# Antibody Fv variants against a bacterial DNA polymerase beta protein

Target, a bacterial DNA polymerase beta protein or one domain of it: MIRLNSAQQNKLKKAGVIALFLFGSKALGVDGPLSDTDIAILLDKKVPEDQIFRKSVDYEYFISNLFPKIKDIEVTLLNNAPIGLQTTILREGKLLFCADYQKLADFREKTIILACDLLPFIQYHQQNFLNRFYANTT

Starting Fv, numbered sequentially along each chain: VH: QVQLQESGPGLVKPSETLSLTCAVSGYSVEDFQQIGWIRQPPGKGLEWIGSIDVLDIIRYNPSLKSRVTISVDTSKNQFSLKLSSVTAADTAVYYCAGSVDYSDSFDNWGQGTLVTVSS VL: QSVLTQPPSVSAAPGQKVTISCSGSSSNIGGYSVSWYQQLPGTAPKRLIYDNNKRPSGIPDRFSGSKSGTSATLGITGLQTGDEADYYCGTWDNGRYYVFGGGTKLEIK

Predicted starting complex, target first:
């Protein structure tokens, strides 16, 4: 289990990190020796679309230095992730750090609302795709 | 109230090392989103020298990279610039600067100090 | 030569409007937030605009910024003699290097 000391928590707060999650195979306990450690960060301010790659690299370097004993860290900017990945991380991820529980709660609520608004649309198109696929097989 | 103040020798001989210090008052140097140095040759425009951000990532102007070191002394609440092997082309007003907000810009500047490179 | 291109000078009468352009590329203005800095004679630069179009506290609303494609524009309305200064745009290039425009001298005539 990843645990943070006061110095690590202070560095995360100064870096604008609201919350830190472990997700993916290591969070679910199905990891192998070659598995990456998937870390998601919720930032206080959403990164502009044209800066996502650079900021991901910068935060990946920062997180790797914060946890020097953890190898092969990959960082996801939760604010900018697709809605499906956001809901998965919020549901299945393990919360490692939180600087502002109200802002995290606000983000969870916004994400749930958006996911619920899109669910009937997603299910309708998935069903239509499957119907067309099976109709074309003989 | 955040204040930045440059200090260091106003005259440096060619081939020597230019060394400047920025004293920070009214704010902790480690709380800036970034801190750095910008220079301005007399009658010319602004040139970014380099910066260090809150993630401890250091970036340097590629034209100066081999000669520049930026460092932070949190115990003195200061940060520093060293520029080695100076020539007359390094004569400029040197500013320390930083950002307190989350913008990618410089919202706080020192008053600047003229450094002349001359024999 | 500056990576960001600004006109060397502009001039206008008191009370008029002026715009100052800053031309870059997809690696800088096209991909990153633009800031504008005012440098009054004999003084350090002061930030006028950040995040393309936002004003810091204490900057009057007659200063405005905008960005379209790979170009940015600083607008100044109701020109006053105290606006006579050098103006610089600034932004990140490829997220790795901070670059300033060459500067524009505003003359009030």
């Amino acid at each position: 289990m990843i645990r943070l000391n006061s110095a690590q928590q202070n560095k995360l707060k100064k870096a604008g990190v609201i919350a830190l999650f472990l997700f993916g195979s290591k969070a679910l306990g199905v990891d192998g020796p070659l598995s990456d450690t998937d870390i998601a960060i919720l930032l206080d301010k959403k990164v502009p679309e044209d800066q996502i790659f650079r900021k991901s690299v910068d935060y990946e370097y920062f997180i790797s230095n914060l946890f020097p004993k953890i190898k092969d860290i990959e960082v996801t900017l939760l604010n900018n992730a697709p809605i499906g990945l956001q809901t998965t991380i919020l549901r299945e991820g393990k919360l490692l750090f939180c600087a502002d529980y109200q802002k995290l709660a606000d983000f969870r609520e916004k994400t749930i609302i958006l996911a619920c608004d899109l669910l009937p649309f997603i299910q309708y198109h998935q069903q239509n795709f499957l119907n067309r696929f099976y109709a074309n097989t003989t | 109230q955040v204040q930045l103040q440059e200090s260091g020798p106003g005259l440096v001989k060619p081939s020597e090392t230019l060394s400047l210090t920025c004293a920070v008052s009214g704010y902790s140097v480690e709380d800036f989103q970034q801190i750095g140095w910008i220079r301005q040759p007399p009658g010319k425009g602004l040139e970014w020298i380099g910066s260090i951000d809150v993630l401890d990532i250091i970036r340097y102007n590629p034209s100066l990279k081999s000669r520049v070191t930026i460092s932070v002394d949190t115990s003195k609440n200061q940060f520093s610039l060293k520029l080695s092997s100076v020539t007359a082309a390094d004569t400029a007003v040197y500013y320390c600067a930083g950002s307190v907000d989350y913008s990618d810009s410089f919202d706080n500047w020192g008053q600047g100090t003229l450094v002349t490179v001359s024999s | 030569q500056s990576v960001l291109t600004q006109p060397p000078s502009v001039s206008a009468a008191p009370g008029q409007k002026v715009t100052i352009s800053c031309s870059g590329s997809s690696s800088n203005i096209g991909g990153y937030s633009v800031s504008w800095y005012q440098q009054l004679p004999g003084t350090a630069p002061k930030r006028l605009i950040y995040d393309n179009n936002k004003r810091p506290s204490g900057i009057p609303d007659r200063f405005s910024g905008s960005k379209s494609g790979t170009s940015a524009t600083l607008g100044i309305t109701g020109l006053q003699t105290g606006d006579e200064a050098d103006y610089y745009c600034g932004t990140w290039d490829n997220g790795r290097y901070y670059v300033f425009g060459g500067g524009t001298k505003l003359e009030i005539k």

All structures described here were modeled, and every effect on binding is a prediction rather than a measurement.

## Heavy-chain Y102R/light-chain S33Y

The first mutant changed heavy-chain Tyr102 in CDR-H3 and light-chain Ser33 in CDR-L1. Neither had assignable contacts, because the starting Fv could not be placed reliably on the target.

Predicted affinity rose sharply, and the mutant became the baseline. Arg102 formed a salt bridge with target Asp44 and hydrogen bonds to the backbone of target Ala15 and with target Lys45, the latter a backbone bond. Tyr33 lay against target Lys45. Arginine's long, charged side chain may have anchored the loop, although the two changes were not tested separately.

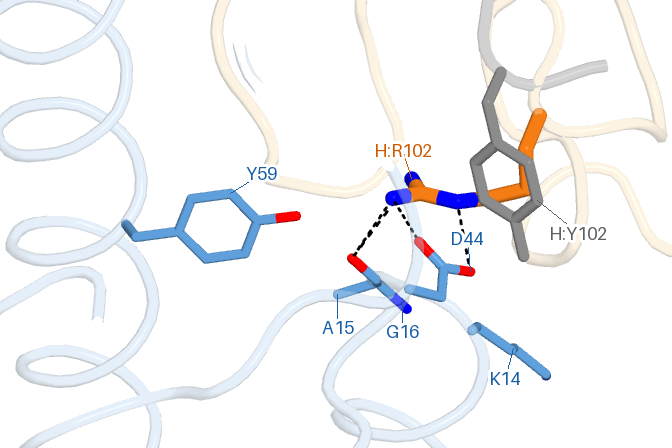
Heavy-chain Y102R near target Ala15, Asp44 and Tyr59, with the old side chain gray, the new one orange and target residues blue. These views use one predicted model apiece and draw its polar contacts as dashes; the text counts only contacts that most of the models share.

## Heavy-chain Q33H/R102D/light-chain Y32S

In the baseline, heavy-chain Gln33 (CDR-H1) hydrogen-bonded to the backbone of target Lys14, and Arg102 engaged target Ala15, Asp44 and Lys45. Light-chain Tyr32 (CDR-L1) rested on target Gln51.

This mutant was predicted to bind more weakly. Asp102 paired with target Lys45 in place of Asp44, while His33 and Ser32 only grazed their former partners. The new salt bridge, and added contact between heavy-chain Leu55 and target Ala15, apparently did not offset the losses.

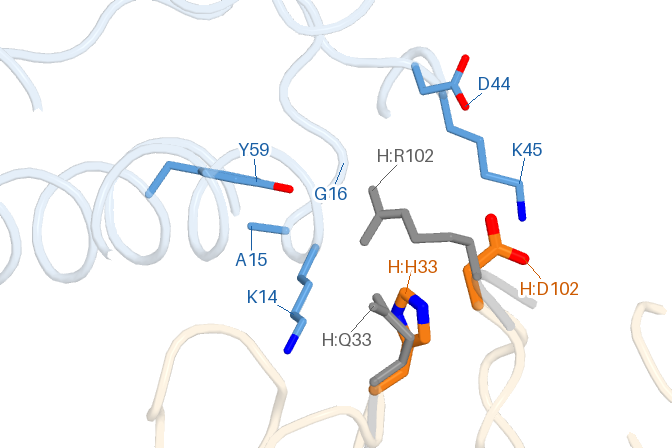
Heavy-chain R102D/Q33H with target Lys14, Ala15, Asp44 and Lys45.

## Heavy-chain R102K/light-chain G31Y

Lysine replaced heavy-chain Arg102, the partner of target Asp44, and tyrosine replaced light-chain Gly31, which lay loosely beside target Pro48, Asp50 and Gln51.

Predicted affinity fell steeply. Lys102 kept the salt bridge but lost the hydrogen bonds to target Ala15 and Lys45. Tyr31 packed against target Asp50 and bonded to its backbone. Charge alone may be insufficient at position 102, since lysine lacks arginine's spread of hydrogen-bond donors, but removing the flexible glycine could also have contributed.

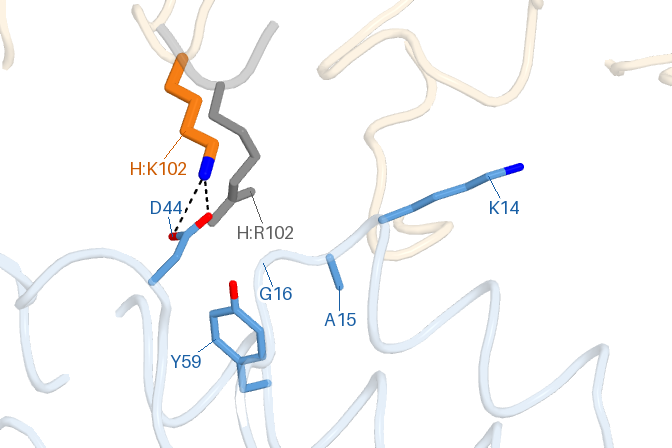
Heavy-chain R102K with target Ala15, Asp44 and Tyr59.

## Heavy-chain D31E/light-chain R96Y

Heavy-chain Asp31 (CDR-H1) had formed a salt bridge with target Lys14. Light-chain Arg96 (CDR-L3) had pressed against the similarly charged target Arg54.

Predicted affinity was essentially unchanged, and the baseline was kept. Glu31 stayed against Lys14 with a backbone hydrogen bond replacing the salt bridge, and Tyr96 covered Arg54 without the repulsion. A small loss and a small gain may have canceled.

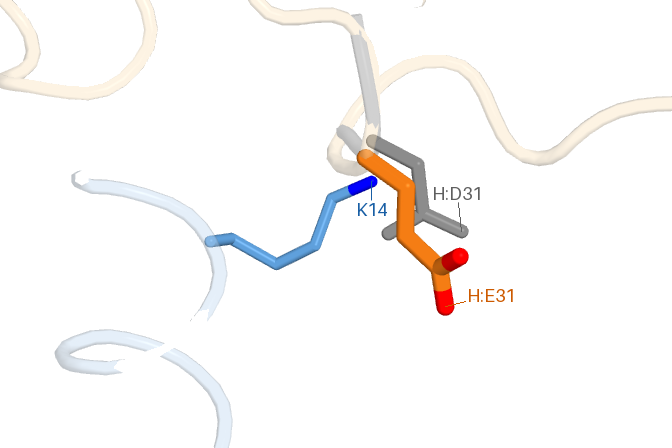
Heavy-chain D31E beside target Lys14.

## Heavy-chain R102Y/light-chain Y32F

This mutant restored tyrosine at heavy-chain position 102, where arginine reached target Ala15, Asp44 and Lys45. It also removed the hydroxyl from light-chain Tyr32, next to target Gln51.

The pair was predicted to weaken binding greatly. Tyr102 contacted only target Lys45, whereas Phe32 preserved the packing on Gln51. Loss of the arginine was therefore the likelier cause, and a new salt bridge from heavy-chain Asp104 to target Lys55 did not compensate.

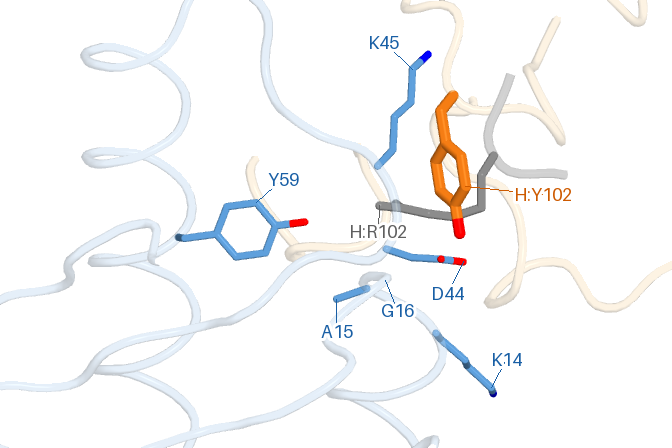
Heavy-chain R102Y with target Ala15, Asp44 and Lys45.

## Heavy-chain Q33M/I57V

Heavy-chain Gln33 had bonded to the backbone of target Lys14, and Ile57 (CDR-H2) had packed against Asp58 and Tyr61 on a target helix.

The mutant was predicted to bind far more weakly, and it settled into no reliable position. Methionine lacks glutamine's hydrogen-bonding amide, and valine is a carbon shorter than isoleucine. Either could have loosened the interface, but no contacts were available to decide.

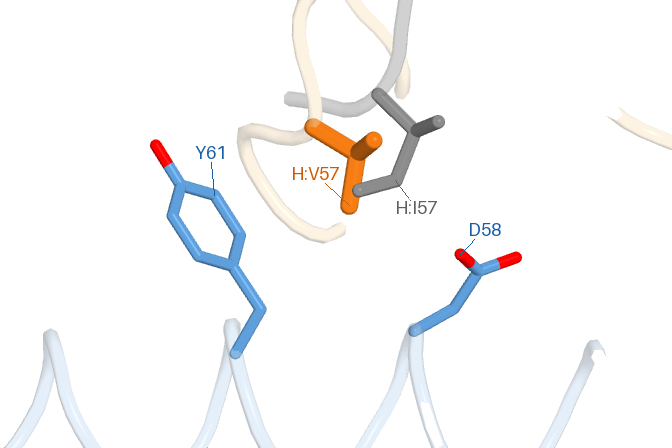
Heavy-chain I57V with target Asp58 and Tyr61.

## Heavy-chain Q33E/R102M/light-chain Y32K

These changes affected heavy-chain Gln33 at the target Lys14 backbone, heavy-chain Arg102 at target Ala15, Asp44 and Lys45, and light-chain Tyr32 at target Gln51.

A large fall in affinity was predicted, again without a dependable model of the complex. Met102 could not form a salt bridge, Glu33 had no side-chain donor for a backbone carbonyl, and Lys32 may have brought positive charge near target Arg54. Their individual effects were unresolved.

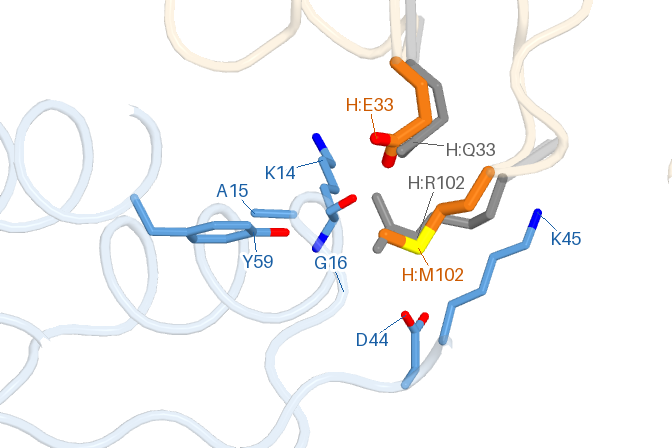
Heavy-chain R102M/Q33E, laid onto the baseline pose, with target Lys14, Ala15, Asp44 and Lys45.

## Light-chain Y32D/Y33L

Two adjacent CDR-L1 tyrosines were replaced. Tyr32 had rested on target Gln51, and Tyr33 on target Lys45.

These changes were predicted to strengthen binding, and they were carried into a new baseline. The Fv shifted on the target. Asp32 hydrogen-bonded to target Gln51 and formed a salt bridge with Arg54, while Leu33 packed against target Pro48, Asp50 and Gln51. Heavy-chain Glu30 paired with target Lys14 and Leu55 gained contact with Ala15, although heavy-chain Asp53 approached the like-charged target Asp58. Light-chain Arg96 no longer placed its charge near Arg54. Offering that target arginine an acidic partner plausibly helped, but the shift spread the effects across both chains.

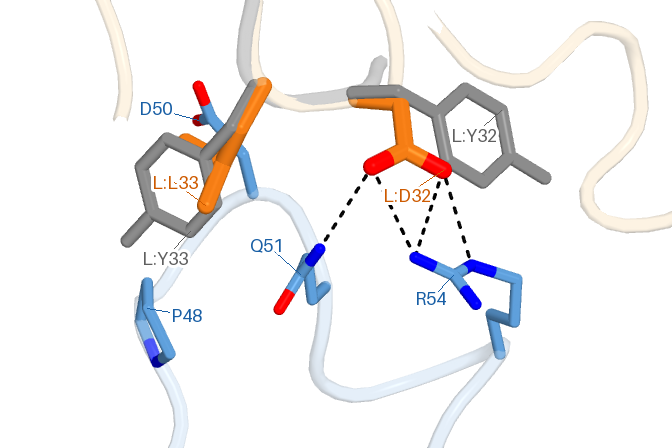
Light-chain Y32D/Y33L with target Pro48, Asp50, Gln51 and Arg54, the earlier binder laid onto the new pose.

## Light-chain G30R/L33Y/G95I

In the new baseline, light-chain Gly30 had no persistent target contact, Leu33 lay against target Pro48, Asp50 and Gln51, and Gly95 (CDR-L3) skimmed target Arg54.

Predicted affinity fell. Arg30 found no stable partner, Tyr33 turned to target Lys45, and Ile95 packed against target Gln51 and Arg54. Heavy-chain Asp104 lost its hydrogen bond to Gln51, so the added bulk may have disturbed polar contacts there.

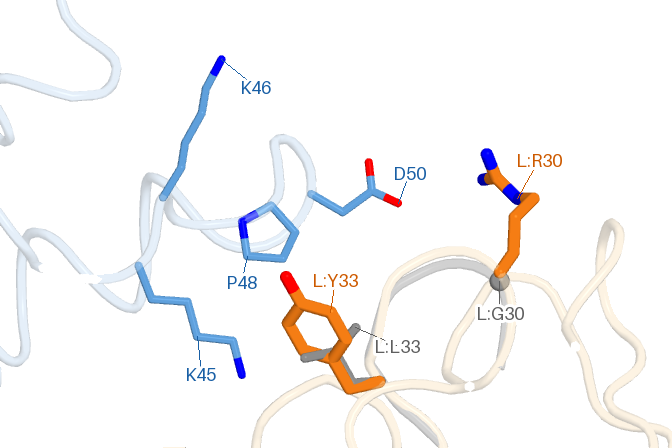
Light-chain L33Y/G30R with target Lys45, Pro48 and Asp50, the baseline binder laid onto the new pose.

## Heavy-chain E30L/S103A/light-chain D32N

Heavy-chain Glu30 had paired with target Lys14, and Ser103 had brushed target Gln51. Light-chain Asp32 had engaged both Gln51 and Arg54.

Binding was predicted to be much weaker. Leu30 and Ala103 made no lasting contacts, and Asn32 kept only marginal contact with Gln51. As the Fv shifted, heavy-chain Arg102 lost target Asp44 and approached the positive Lys45, and heavy-chain Asp104 lost its bond to Gln51. Neutralizing acidic residues on both chains probably removed charge pairs that had held the orientation.

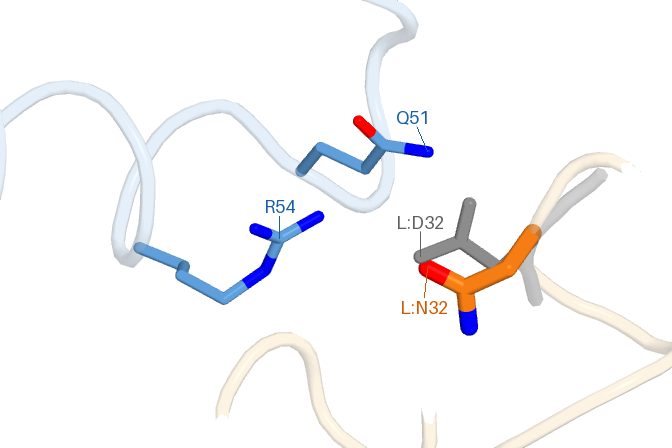
Light-chain D32N with target Gln51 and Arg54, the baseline binder laid onto the new pose.

## Light-chain G30R/L33Y

This mutant changed light-chain Gly30, which had no regular partner, and Leu33, which contacted target Pro48, Asp50 and Gln51. Gly95 was left in place.

No appreciable difference in affinity was predicted, so the baseline stood. Arg30 grazed target Asp50, and Tyr33 packed against target Lys45 and Pro48. Light-chain Asp51 gained a salt bridge with Lys45 and heavy-chain Arg102 regained backbone hydrogen bonds, while heavy-chain Glu30 lost target Lys14. These exchanges appeared to balance. Comparison with G30R/L33Y/G95I indicated that Ile95 was unfavorable in this background.

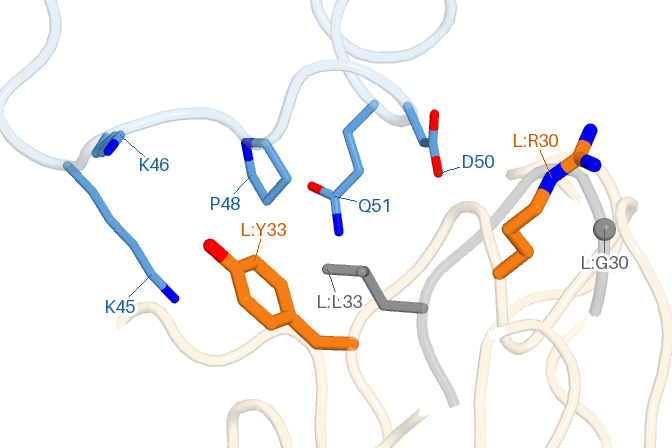
Light-chain L33Y/G30R with target Lys45, Pro48, Asp50 and Gln51.

## Heavy-chain L55D/light-chain D32E

Heavy-chain Leu55 (CDR-H2) had nestled among target Ala15, Asp58, Tyr59 and Phe62. Light-chain Asp32 had bonded to target Gln51 and Arg54.

Predicted affinity dropped markedly, and no consistent complex emerged. Asp55 would have put a carboxylate into a largely nonpolar patch beside the acidic Asp58. That seemed more disruptive than lengthening Asp32, although neither change was isolated.

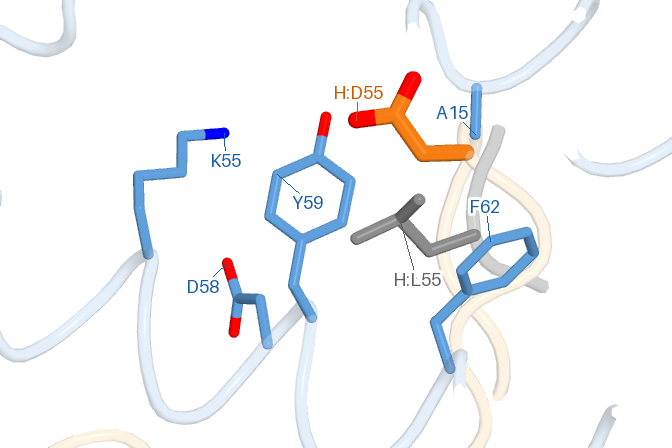
Heavy-chain L55D with target Ala15, Asp58, Tyr59 and Phe62.

## Light-chain L33Y/W92Y

Tyrosines replaced light-chain Leu33, which lay against target Pro48, Asp50 and Gln51, and Trp92 (CDR-L3), which packed against target Arg54.

The mutant was predicted to bind about as tightly as the baseline and was not retained. The Fv shifted, with Tyr33 on target Lys45 and Pro48 and Tyr92 making no sustained contact. Light-chain Asp51 again paired with Lys45 as heavy-chain Glu30 lost target Lys14, suggesting another even trade.

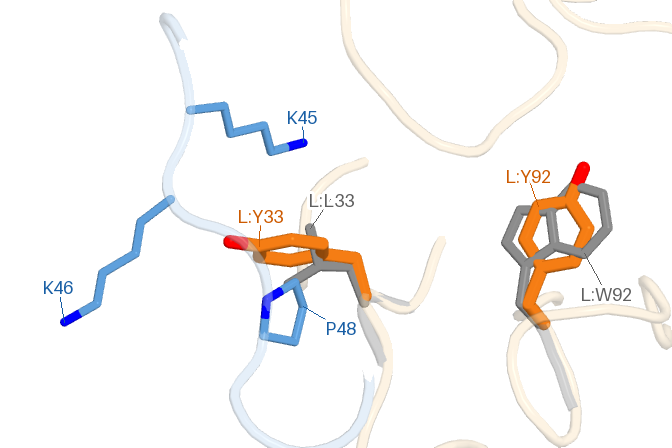
Light-chain L33Y/W92Y with target Lys45, Lys46 and Pro48, the baseline binder laid onto the new pose.

## Light-chain L33S/W92Y/G95I

Light-chain Leu33, beside target Pro48, Asp50 and Gln51, reverted to the original serine. Trp92 had packed against target Arg54, and Gly95 had only skimmed it.

This combination was predicted to bind more tightly and became the baseline. Ser33 hydrogen-bonded to target Asp50 and Gln51, Tyr92 lay against Arg54, and Ile95 covered target Phe53, Arg54 and Val57. Light-chain Asp51 gained a hydrogen bond to Gln51, while light-chain Asp32 and heavy-chain Asp104 lost theirs. Ile95 had been unfavorable alongside Arg30 and Tyr33, so its new neighbors may have allowed it to reach a more suitable nonpolar patch. No single change could be credited.

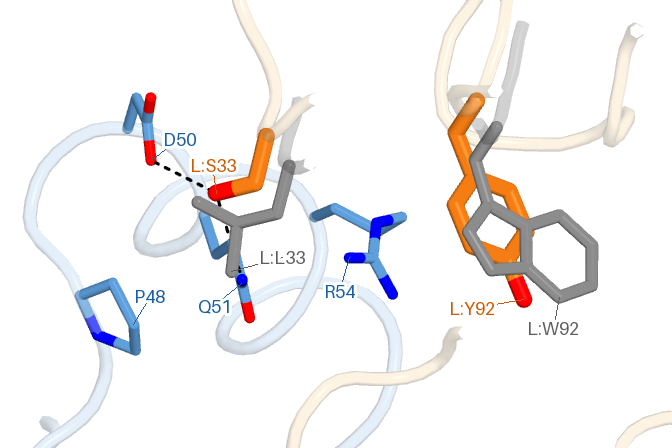
Light-chain L33S/W92Y with target Pro48, Asp50, Gln51 and Arg54.

## Final design and the target's preferences

The best design carried heavy-chain Y102R and light-chain Y32D/W92Y/G95I. It had a confidently modeled interface and was predicted to bind far more tightly than the starting Fv.

Final sequence: VH: QVQLQESGPGLVKPSETLSLTCAVSGYSVEDFQQIGWIRQPPGKGLEWIGSIDVLDIIRYNPSLKSRVTISVDTSKNQFSLKLSSVTAADTAVYYCAGSVDRSDSFDNWGQGTLVTVSS VL: QSVLTQPPSVSAAPGQKVTISCSGSSSNIGGDSVSWYQQLPGTAPKRLIYDNNKRPSGIPDRFSGSKSGTSATLGITGLQTGDEADYYCGTYDNIRYYVFGGGTKLEIK

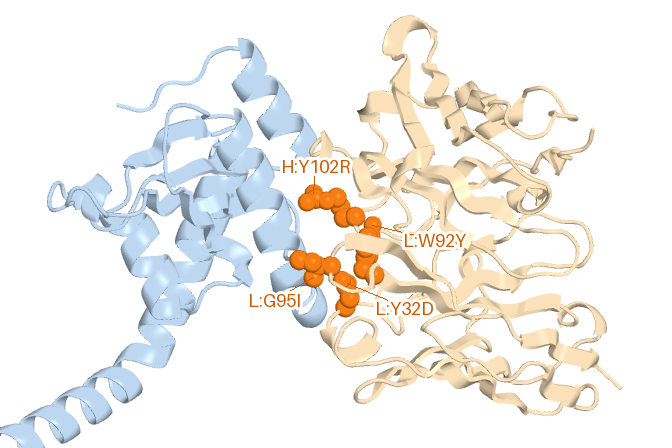
The final complex, with the target pale blue, the binder pale orange and side chains that differ from the start as orange spheres.

The predictions favored arginine at heavy-chain position 102, where it paired with target Asp44, packed against Lys45 and hydrogen-bonded to Tyr59. They also favored acidic partners for the target's basic residues: heavy-chain Glu30 for Lys14, light-chain Asp32 for Arg54, and heavy-chain Asp104 for Arg54 and Lys55. Target Asp58 and Asp50 were met by heavy-chain Arg59 and light-chain framework Lys67, respectively, although heavy-chain Asp53 remained close to Asp58.

Nonpolar side chains suited the helical surfaces, with heavy-chain Val54, Leu55 and Ile57 spanning target Lys14, Ala15 and the Asp58–Phe62 stretch. Light-chain Tyr92 covered target Arg54, and Ile95 fitted against Phe53 and Val57 when combined with Ser33 and Tyr92. Small polar groups, on light-chain Ser33, Asp51 and Asn52, suited target Asp50 and Gln51.

Although drawn from combined changes, the predictions argued against replacing heavy-chain Arg102, even with lysine, or heavy-chain Gln33. They likewise disfavored putting charge at heavy-chain position 55, neutralizing heavy-chain Glu30 together with light-chain Asp32, and combining light-chain Ile95 with Arg30 and Tyr33.